Side-chain replacements in a minibinder against a Gordonia protein

How does a small protein hold on to a mostly helical surface where greasy side chains lie among charged and polar ones? It must cover the hydrocarbon without crowding it, and give new partners to any polar group it takes away from water. Our target is a PH domain-containing protein from Gordonia, possibly just one domain of it, and our binder has 72 residues.

Target sequence: MSASTRSERQQWVADLCLYVADRAETGGWMVAVRHGSDAVTFGALESAINDYRRIVGSQGMSLESALTGALLHTAPSLAGLEPIDRARALDQMVRWLGRDIAAAPTSTAAPVLRSVG

Starting binder: NLTEEEYEEIIKEVEKLINKYAKKTKGKPDKEIELKLKIFESIYLARGYGDQEDFKKIAKYLINKTESNLAQ

Predicted structure:
Amino acid sequence: MSASTRSERQQWVADLCLYVADRAETGGWMVAVRHGSDAVTFGALESAINDYRRIVGSQGMSLESALTGALLHTAPSLAGLEPIDRARALDQMVRWLGRDIAAAPTSTAAPVLRSVG
Amino acid sequence: NLTEEEYEEIIKEVEKLINKYAKKTKGKPDKEIELKLKIFESIYLARGYGDQEDFKKIAKYLINKTESNLAQ
Repeated sequence: MSASTRSERQQWVADLCLYVADRAETGGWMVAVRHGSDAVTFGALESAINDYRRIVGSQGMSLESALTGALLHTAPSLAGLEPIDRARALDQMVRWLGRDIAAAPTSTAAPVLRSVG
Repeated sequence: NLTEEEYEEIIKEVEKLINKYAKKTKGKPDKEIELKLKIFESIYLARGYGDQEDFKKIAKYLINKTESNLAQ
């Protein structure tokens, strides 16, 4: 991934996390995204992002890792998927969360479309 | 990028150290270590998505932290 594309992705992820924080403040009980039986509220997601960000930041890791970890934390049904399906579901969830933000650049480890049947 | 075999080796190493730590704490691990374990597991589960280099960073951090805690 080029440095420019990675920078654009990281900026977009930061904007998404700010959006989640804003929605958590004004309507934290509202559902931000669903997967299986999991209904992830803005409040729960923001809390998980903050917990994960604290550790991720201290290690020089990306905010995207904090966001990804927070989604897996708040939507445990993801853990039951095969890795390829899980990556696809995470991508879909992130795109849904940020649907009103400028189009997402390709993620750092974007799910290269691995056609499965 | 890590191969599936490389991921499994790192997972086994981290799990071994975590089990040692849990035995020493009688199943009451430090809240900070518990959160780091959750983050590690989450990043591992997302290995086909997200930042692959961060998996290496958190794994190294967990190993070093746990070994430091076990060193008396």

Every structure and outcome here is computed, and none is measured. Each trial makes replacements in the best binder so far, which we call the reference, and is judged against it.

Problem 1. Is leucine in place of Ile39, in the binder's second helix, a gain-of-affinity replacement? The starting design has no reliable pose from which to read the isoleucine's contacts.

Solution. Yes, predicted affinity improves greatly, and this becomes the reference. Leu39 rests against the target's Tyr52 and Ile55. The two side chains are isomers, so shape is the likely cause: leucine branches one carbon farther from the backbone and also suits a helix better.

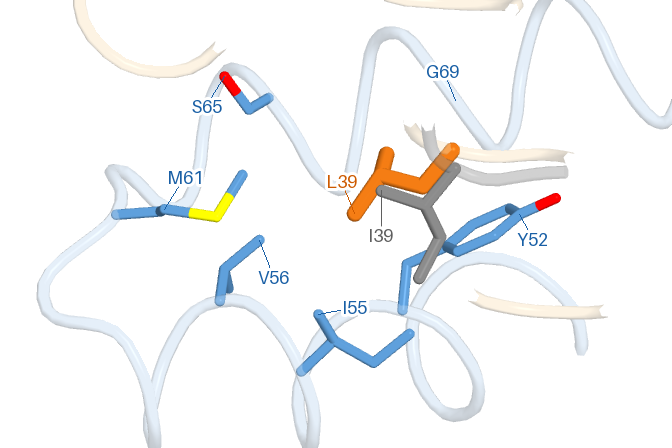
Leucine in place of Ile39 near the target's Tyr52 and Ile55, with the old side chain gray, the new one orange and target residues blue. These views use one predicted model apiece and draw its polar contacts as dashes; some don't hold up in repeat predictions, and the text doesn't count them.

Problem 2. Leu39 touches the target's Tyr52 and Ile55, while Tyr61, in the binder's third helix, touches the target's Ile55 and Gln59. If you try isoleucine in place of Leu39 with phenylalanine in place of Tyr61, what do you anticipate?

Solution. A steep predicted decline, with no dependable pose. Restoring isoleucine could explain it, given the first trial, and the phenylalanine's effect cannot be separated.

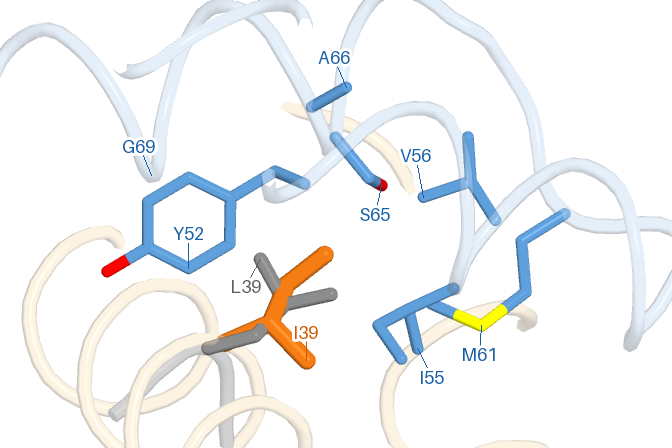
Isoleucine in place of Leu39, beside the target's Tyr52, Ile55 and Val56.

Problem 3. Glu34, in the binder's second helix, makes no lasting contact with the target. Should lysine in place of Glu34 be considered a gain-of-binding variant?

Solution. No, predicted binding is about the same, and the reference stays. Lysine finds no steady partner either, though the binder's Tyr49 now leans on the target's Glu64. Charge probably matters little this far from the interface.

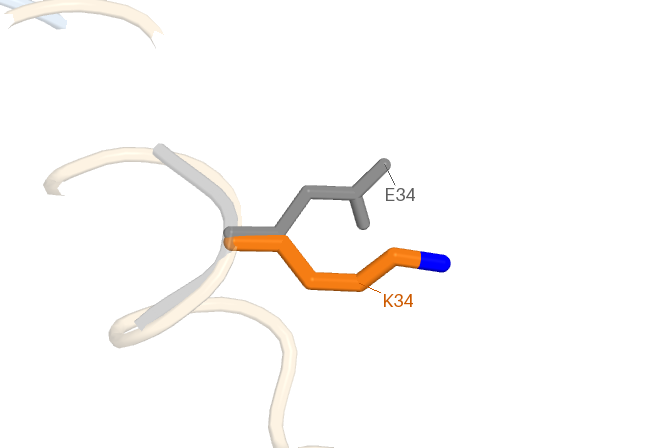
Lysine in place of Glu34, with no target residue near enough to draw.

Problem 4. On the binder's second helix, Leu35 and Leu39 both touch the target's Tyr52 and Ile55, and Leu35 also reaches its Asp51. Does glutamate in place of Leu35, with proline in place of Leu39, gain affinity?

Solution. No, it sharply reduces predicted affinity. Glu35 has no steady contact, Pro39 keeps only Tyr52, and the pose shifts. The binder's Phe40 meets the target's Ile55, but binder residues Ile43 and Tyr61 leave the target's Ser65 and Ile55, and Tyr49 loses its hydrogen bond to the target's Glu64. Proline may distort the helix, and glutamate may be repelled by Asp51; either could contribute.

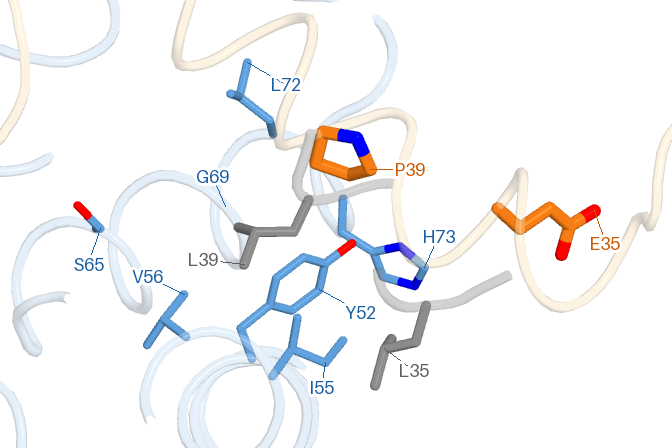
Glutamate in place of Leu35 and proline in place of Leu39, near the target's Tyr52 and Ile55.

Problem 5. Asp54, in the binder's third helix, lies against the target's Met61 and Ser65, and hydrogen-bonds to Ser65 and to the side chain and backbone of Ser62. What would you expect from glutamate in place of Asp54?

Solution. A large decline in predicted binding, and the binder can no longer be placed reliably. The charge is unchanged, so the extra carbon probably pushes the carboxylate past its hydrogen-bond partners.

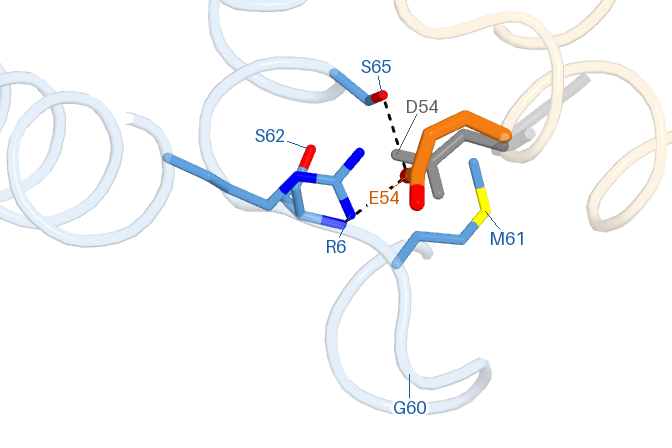
Glutamate in place of Asp54, by the target's Met61, Ser62 and Ser65.

Problem 6. Ser42, in the binder's second helix, touches the target's Leu72. Should threonine in place of Ser42 count as a gain-of-binding variant?

Solution. No, it loses much of its predicted binding. Thr42 touches the target's Gly69 as well as Leu72. The binder's Ile43 leaves the target's Ser65, and the binder's Arg47 leaves the target's Pro83 and Arg86. The binder's own Asp51 gains a hydrogen bond to the target's Ser62 but nears the like-charged Glu64. The added methyl seems to wedge into a tight space.

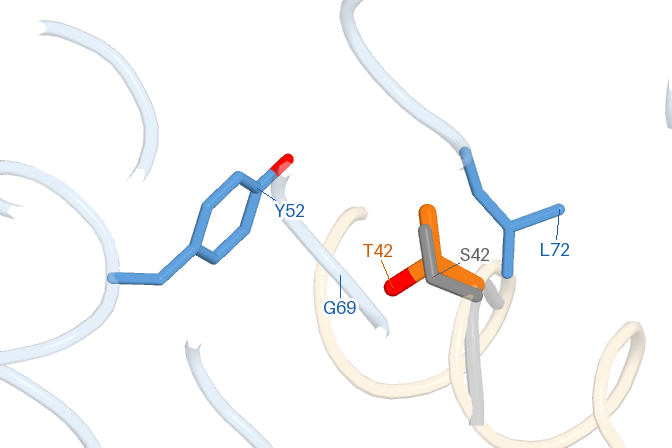
Threonine in place of Ser42, facing the target's Tyr52, Gly69 and Leu72.

Problem 7. The binder's Leu35 rests on the target's Asp51, Tyr52 and Ile55. Is isoleucine in place of Leu35 a gain-of-affinity replacement?

Solution. No, computed affinity is essentially unchanged, and leucine stays. Ile35 keeps the same partners, and the binder's Tyr49 settles against the target's Glu64. This position appears less particular about branching than position 39.

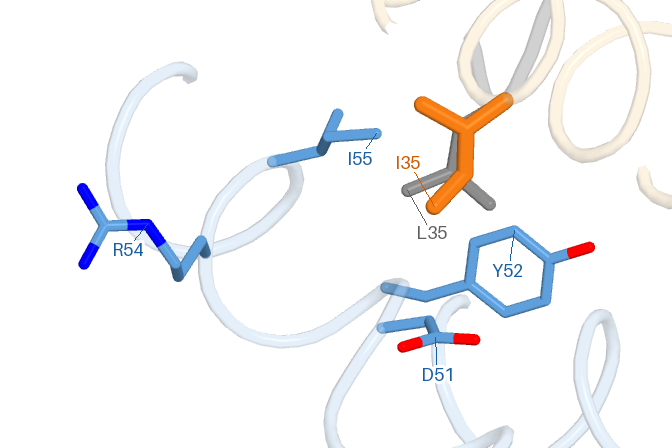
Isoleucine in place of Leu35, near the target's Asp51, Tyr52 and Ile55.

Problem 8. Ala46, in the binder's second helix, only grazes the target's Thr68, Leu72, Arg86 and Leu90. If you try serine in place of Ala46, what happens to binding?

Solution. A large predicted decline. Ser46 still brushes Thr68, Leu72 and Leu90, so the contacts do not explain it. Perhaps a hydroxyl is costly to bury beside leucines, or serine weakens the helix.

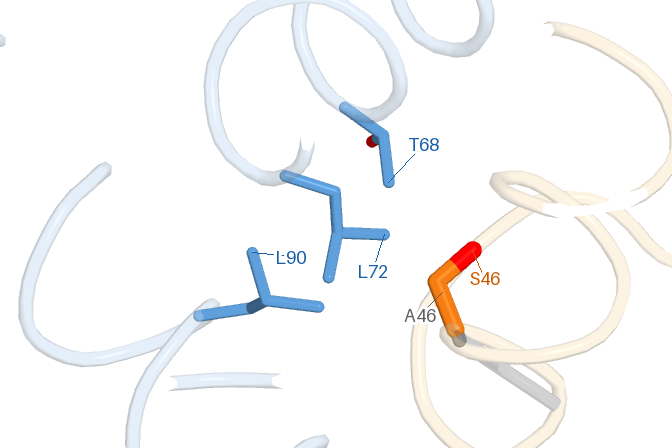
Serine in place of Ala46, among the target's Thr68, Leu72 and Leu90.

Problem 9. Tyr49, in a binder loop, hydrogen-bonds to the target's Arg9 and Glu64 and lies across its Ala87, Leu90 and Asp91. Should lysine in place of Tyr49 be considered a gain in binding?

Solution. No, modelled binding falls heavily, and no trustworthy pose remains. Lysine presumably cannot stand in for a broad ring tipped with a hydroxyl, and it may be repelled by Arg9.

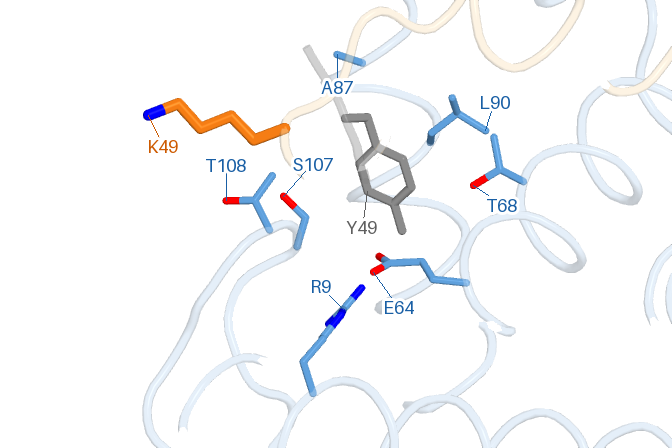
Lysine in place of Tyr49, overlaid on the reference pose near the target's Arg9, Glu64 and Leu90.

Problem 10. In the binder's third helix, Ile58 touches the target's Met61, and Tyr61 touches the target's Ile55 and Gln59. Does methionine in place of Ile58, with threonine in place of Tyr61, raise affinity?

Solution. No, predicted affinity is about the same, and neither is kept. Met58 reaches both Ile55 and Met61, Thr61 touches and hydrogen-bonds to Gln59, and the binder's Tyr49 rests against the target's Glu64. Both replacements may be harmless, or one may offset the other.

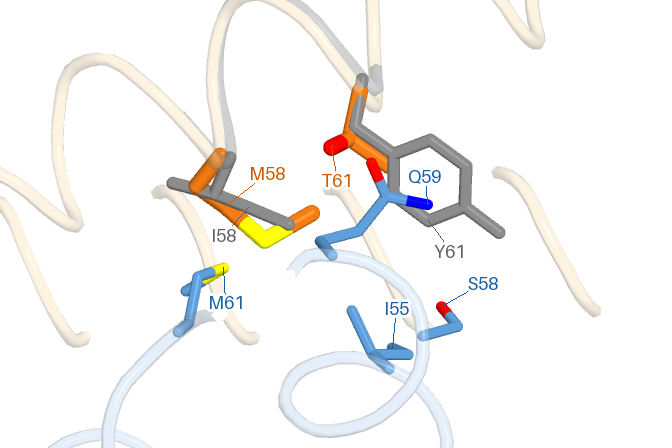
Methionine in place of Ile58 and threonine in place of Tyr61, by the target's Ile55, Gln59 and Met61.

Problem 11. Recall that the binder's Ser42 sits against the target's Leu72. What do you anticipate from valine in place of Ser42?

Solution. A severe decline in predicted binding. Val42 adds contact with the target's Gly69. Binder Leu39 reaches target Met61, while binder residues Leu35 and Tyr61 lose the target's Tyr52 and Ile55, respectively. Threonine keeps a hydroxyl and valine does not, yet both fare badly, which points to their branched bulk.

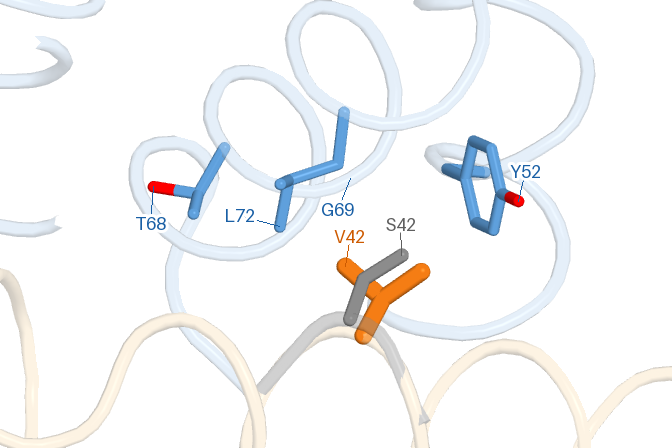
Valine in place of Ser42, facing the target's Thr68, Gly69 and Leu72.

Problem 12. The binder's Leu39 lies on the target's Tyr52 and Ile55. Should alanine in place of Leu39 be considered a gain-of-binding variant?

Solution. No, it is predicted to bind far less well, and its pose is uncertain. Alanine favors helices, so helix stability alone seems insufficient; the side chain probably has to fill the space too.

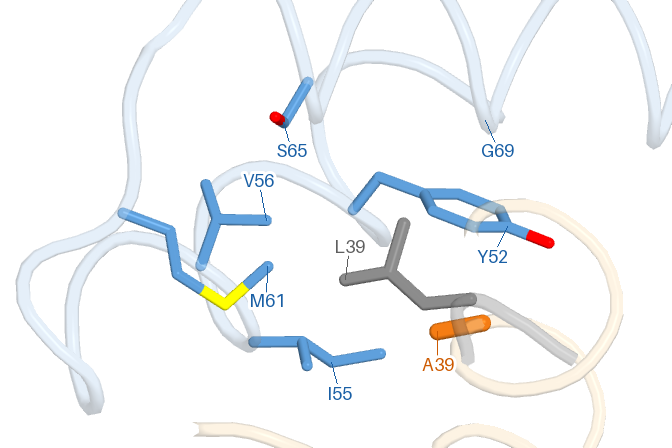
Alanine in place of Leu39, near the target's Tyr52, Ile55 and Val56.

Problem 13. Is valine in place of Leu35, the binder residue covering the target's Asp51, Tyr52 and Ile55, a gain-of-affinity replacement?

Solution. No, it reduces predicted affinity. Val35 keeps only Tyr52, and the binder's Ile43 loses the target's Ser65. Since isoleucine is tolerated here, short reach is a likelier cause than branching.

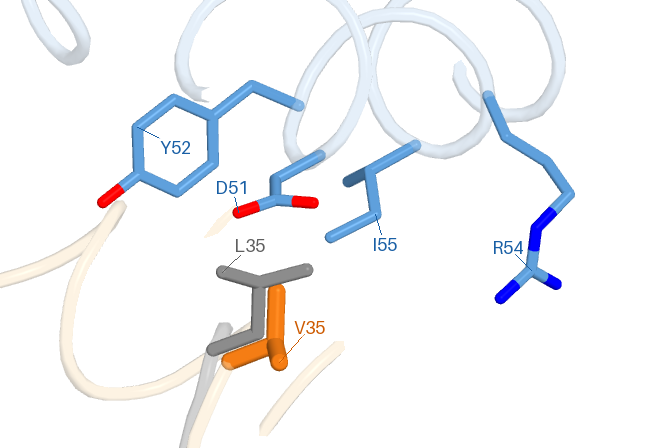
Valine in place of Leu35, beside the target's Asp51, Tyr52 and Ile55.

Problem 14. Suppose you try methionine in place of Leu39, where the binder meets the target's Tyr52 and Ile55. What outcome do you expect?

Solution. A large decline in computed binding. Met39 keeps both partners, but the binder's Ile43 parts from the target's Ser65, and the binder's Arg47 from the target's Pro83 and Arg86. The longer, unbranched chain may alter how the helix sits.

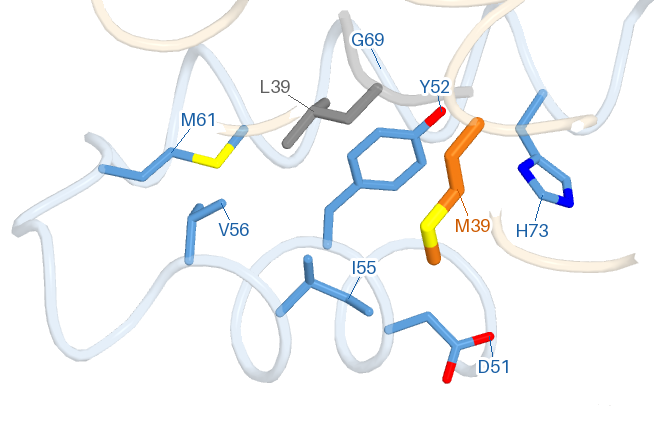
Methionine in place of Leu39, among the target's Tyr52, Ile55 and Met61.

Problem 15. Ile43, in the binder's second helix, touches the target's Ser65. Should leucine in place of Ile43 count as a gain-of-binding variant?

Solution. Yes, it gains predicted binding and becomes the reference. Leu43 keeps Ser65 and reaches the target's Thr68, although the binder's Tyr61 loses the target's Ile55. Moving the branch outward plausibly improves the fit and steadies the helix.

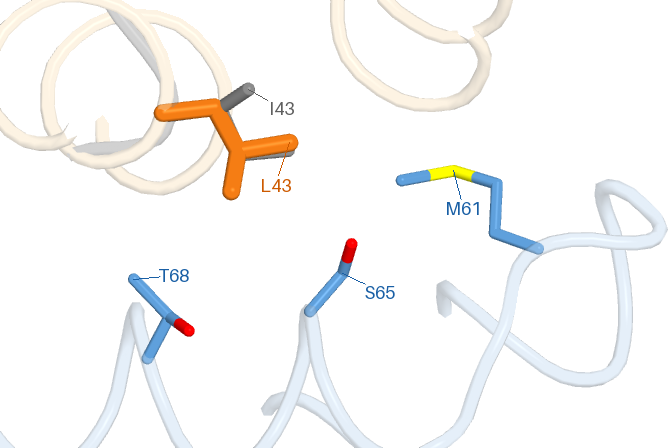
Leucine in place of Ile43, by the target's Met61, Ser65 and Thr68.

Problem 16. Lys36, in the binder's second helix, leans on the target's Ile55, and Gly50, in a binder loop, just brushes the target's Thr108. Does alanine in place of Lys36, with valine in place of Gly50, gain affinity?

Solution. Yes, predicted affinity improves, and both enter the reference. Ala36 only skims Ile55, while Val50 rests on the target's Thr68. The binder's Glu32 forms a salt bridge with the target's Arg54, and binder Tyr61 regains Ile55. The binder's Leu43 and Arg47 give up the target's Thr68 and Pro83, respectively. Valine may fill a gap, and removing lysine may ease the approach to Arg54, but neither replacement is tested alone.

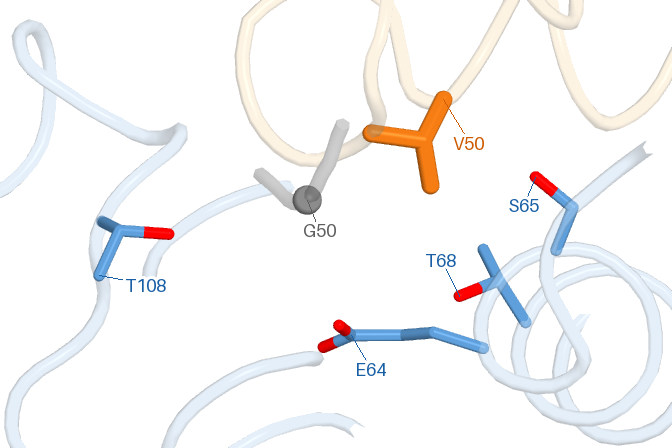
Valine in place of Gly50, near the target's Glu64, Thr68 and Thr108.

Problem 17. The binder's Leu39 touches the target's Tyr52 and Ile55, and binder Leu43 touches the target's Ser65. What do you anticipate from glutamate in place of Leu39 with tyrosine in place of Leu43?

Solution. A steep predicted decline, without a credible pose. Burying a charge at position 39 is probably costly, and tyrosine may crowd position 43, though their shares cannot be told apart.

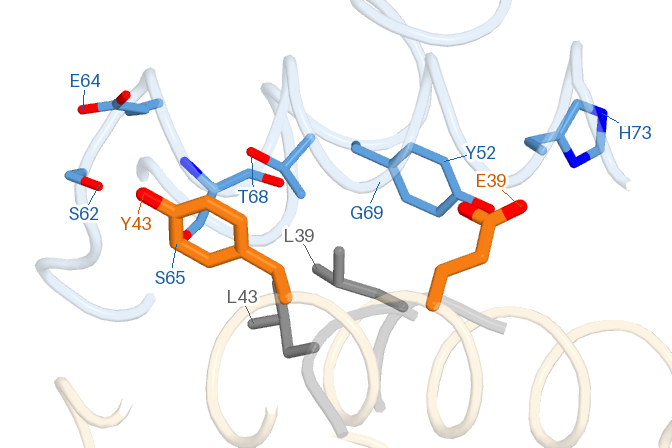
Glutamate in place of Leu39 and tyrosine in place of Leu43, overlaid on the reference pose near the target's Tyr52, Ser65 and Thr68.

The best design overall is that of trial 16, carrying alanine in place of Lys36, leucine in place of both Ile39 and Ile43, and valine in place of Gly50. It is predicted to bind far better than the start, with a confidently modelled interface.

Final binder: NLTEEEYEEIIKEVEKLINKYAKKTKGKPDKEIELALKLFESLYLARGYVDQEDFKKIAKYLINKTESNLAQ

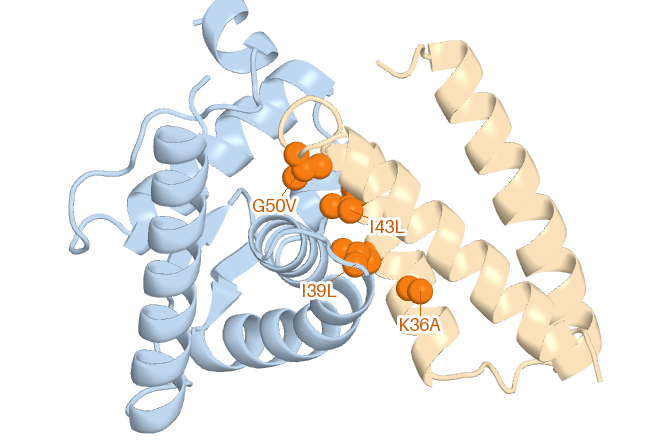
The final complex, with the target pale blue, the binder pale orange and the side chains that differ from the start as orange spheres.

What, then, does this target want? At its Tyr52 and Ile55, the predictions favor hydrocarbon of a particular shape: leucine at binder position 39, and leucine or isoleucine at 35. Near its Leu72 they favor small binder residues, serine at 42 and alanine at 46, with the untested Leu45 alongside. They prefer leucine to isoleucine at 43, and favor Ala36 and Val50 as a pair. The binder's polar anchors appear to be Tyr49, reaching the target's Arg9 and Glu64, and Asp54, matched to the target's Ser62 and Ser65. Binder position 34, and positions 58 and 61 together, allow some freedom.

In the binder, the predictions argue against shortening residue 35, reshaping 39, branching 42, adding a hydroxyl at 46, trading the ring at 49 for lysine, or lengthening the acid at 54. At this site, a single carbon added or moved can greatly change predicted binding.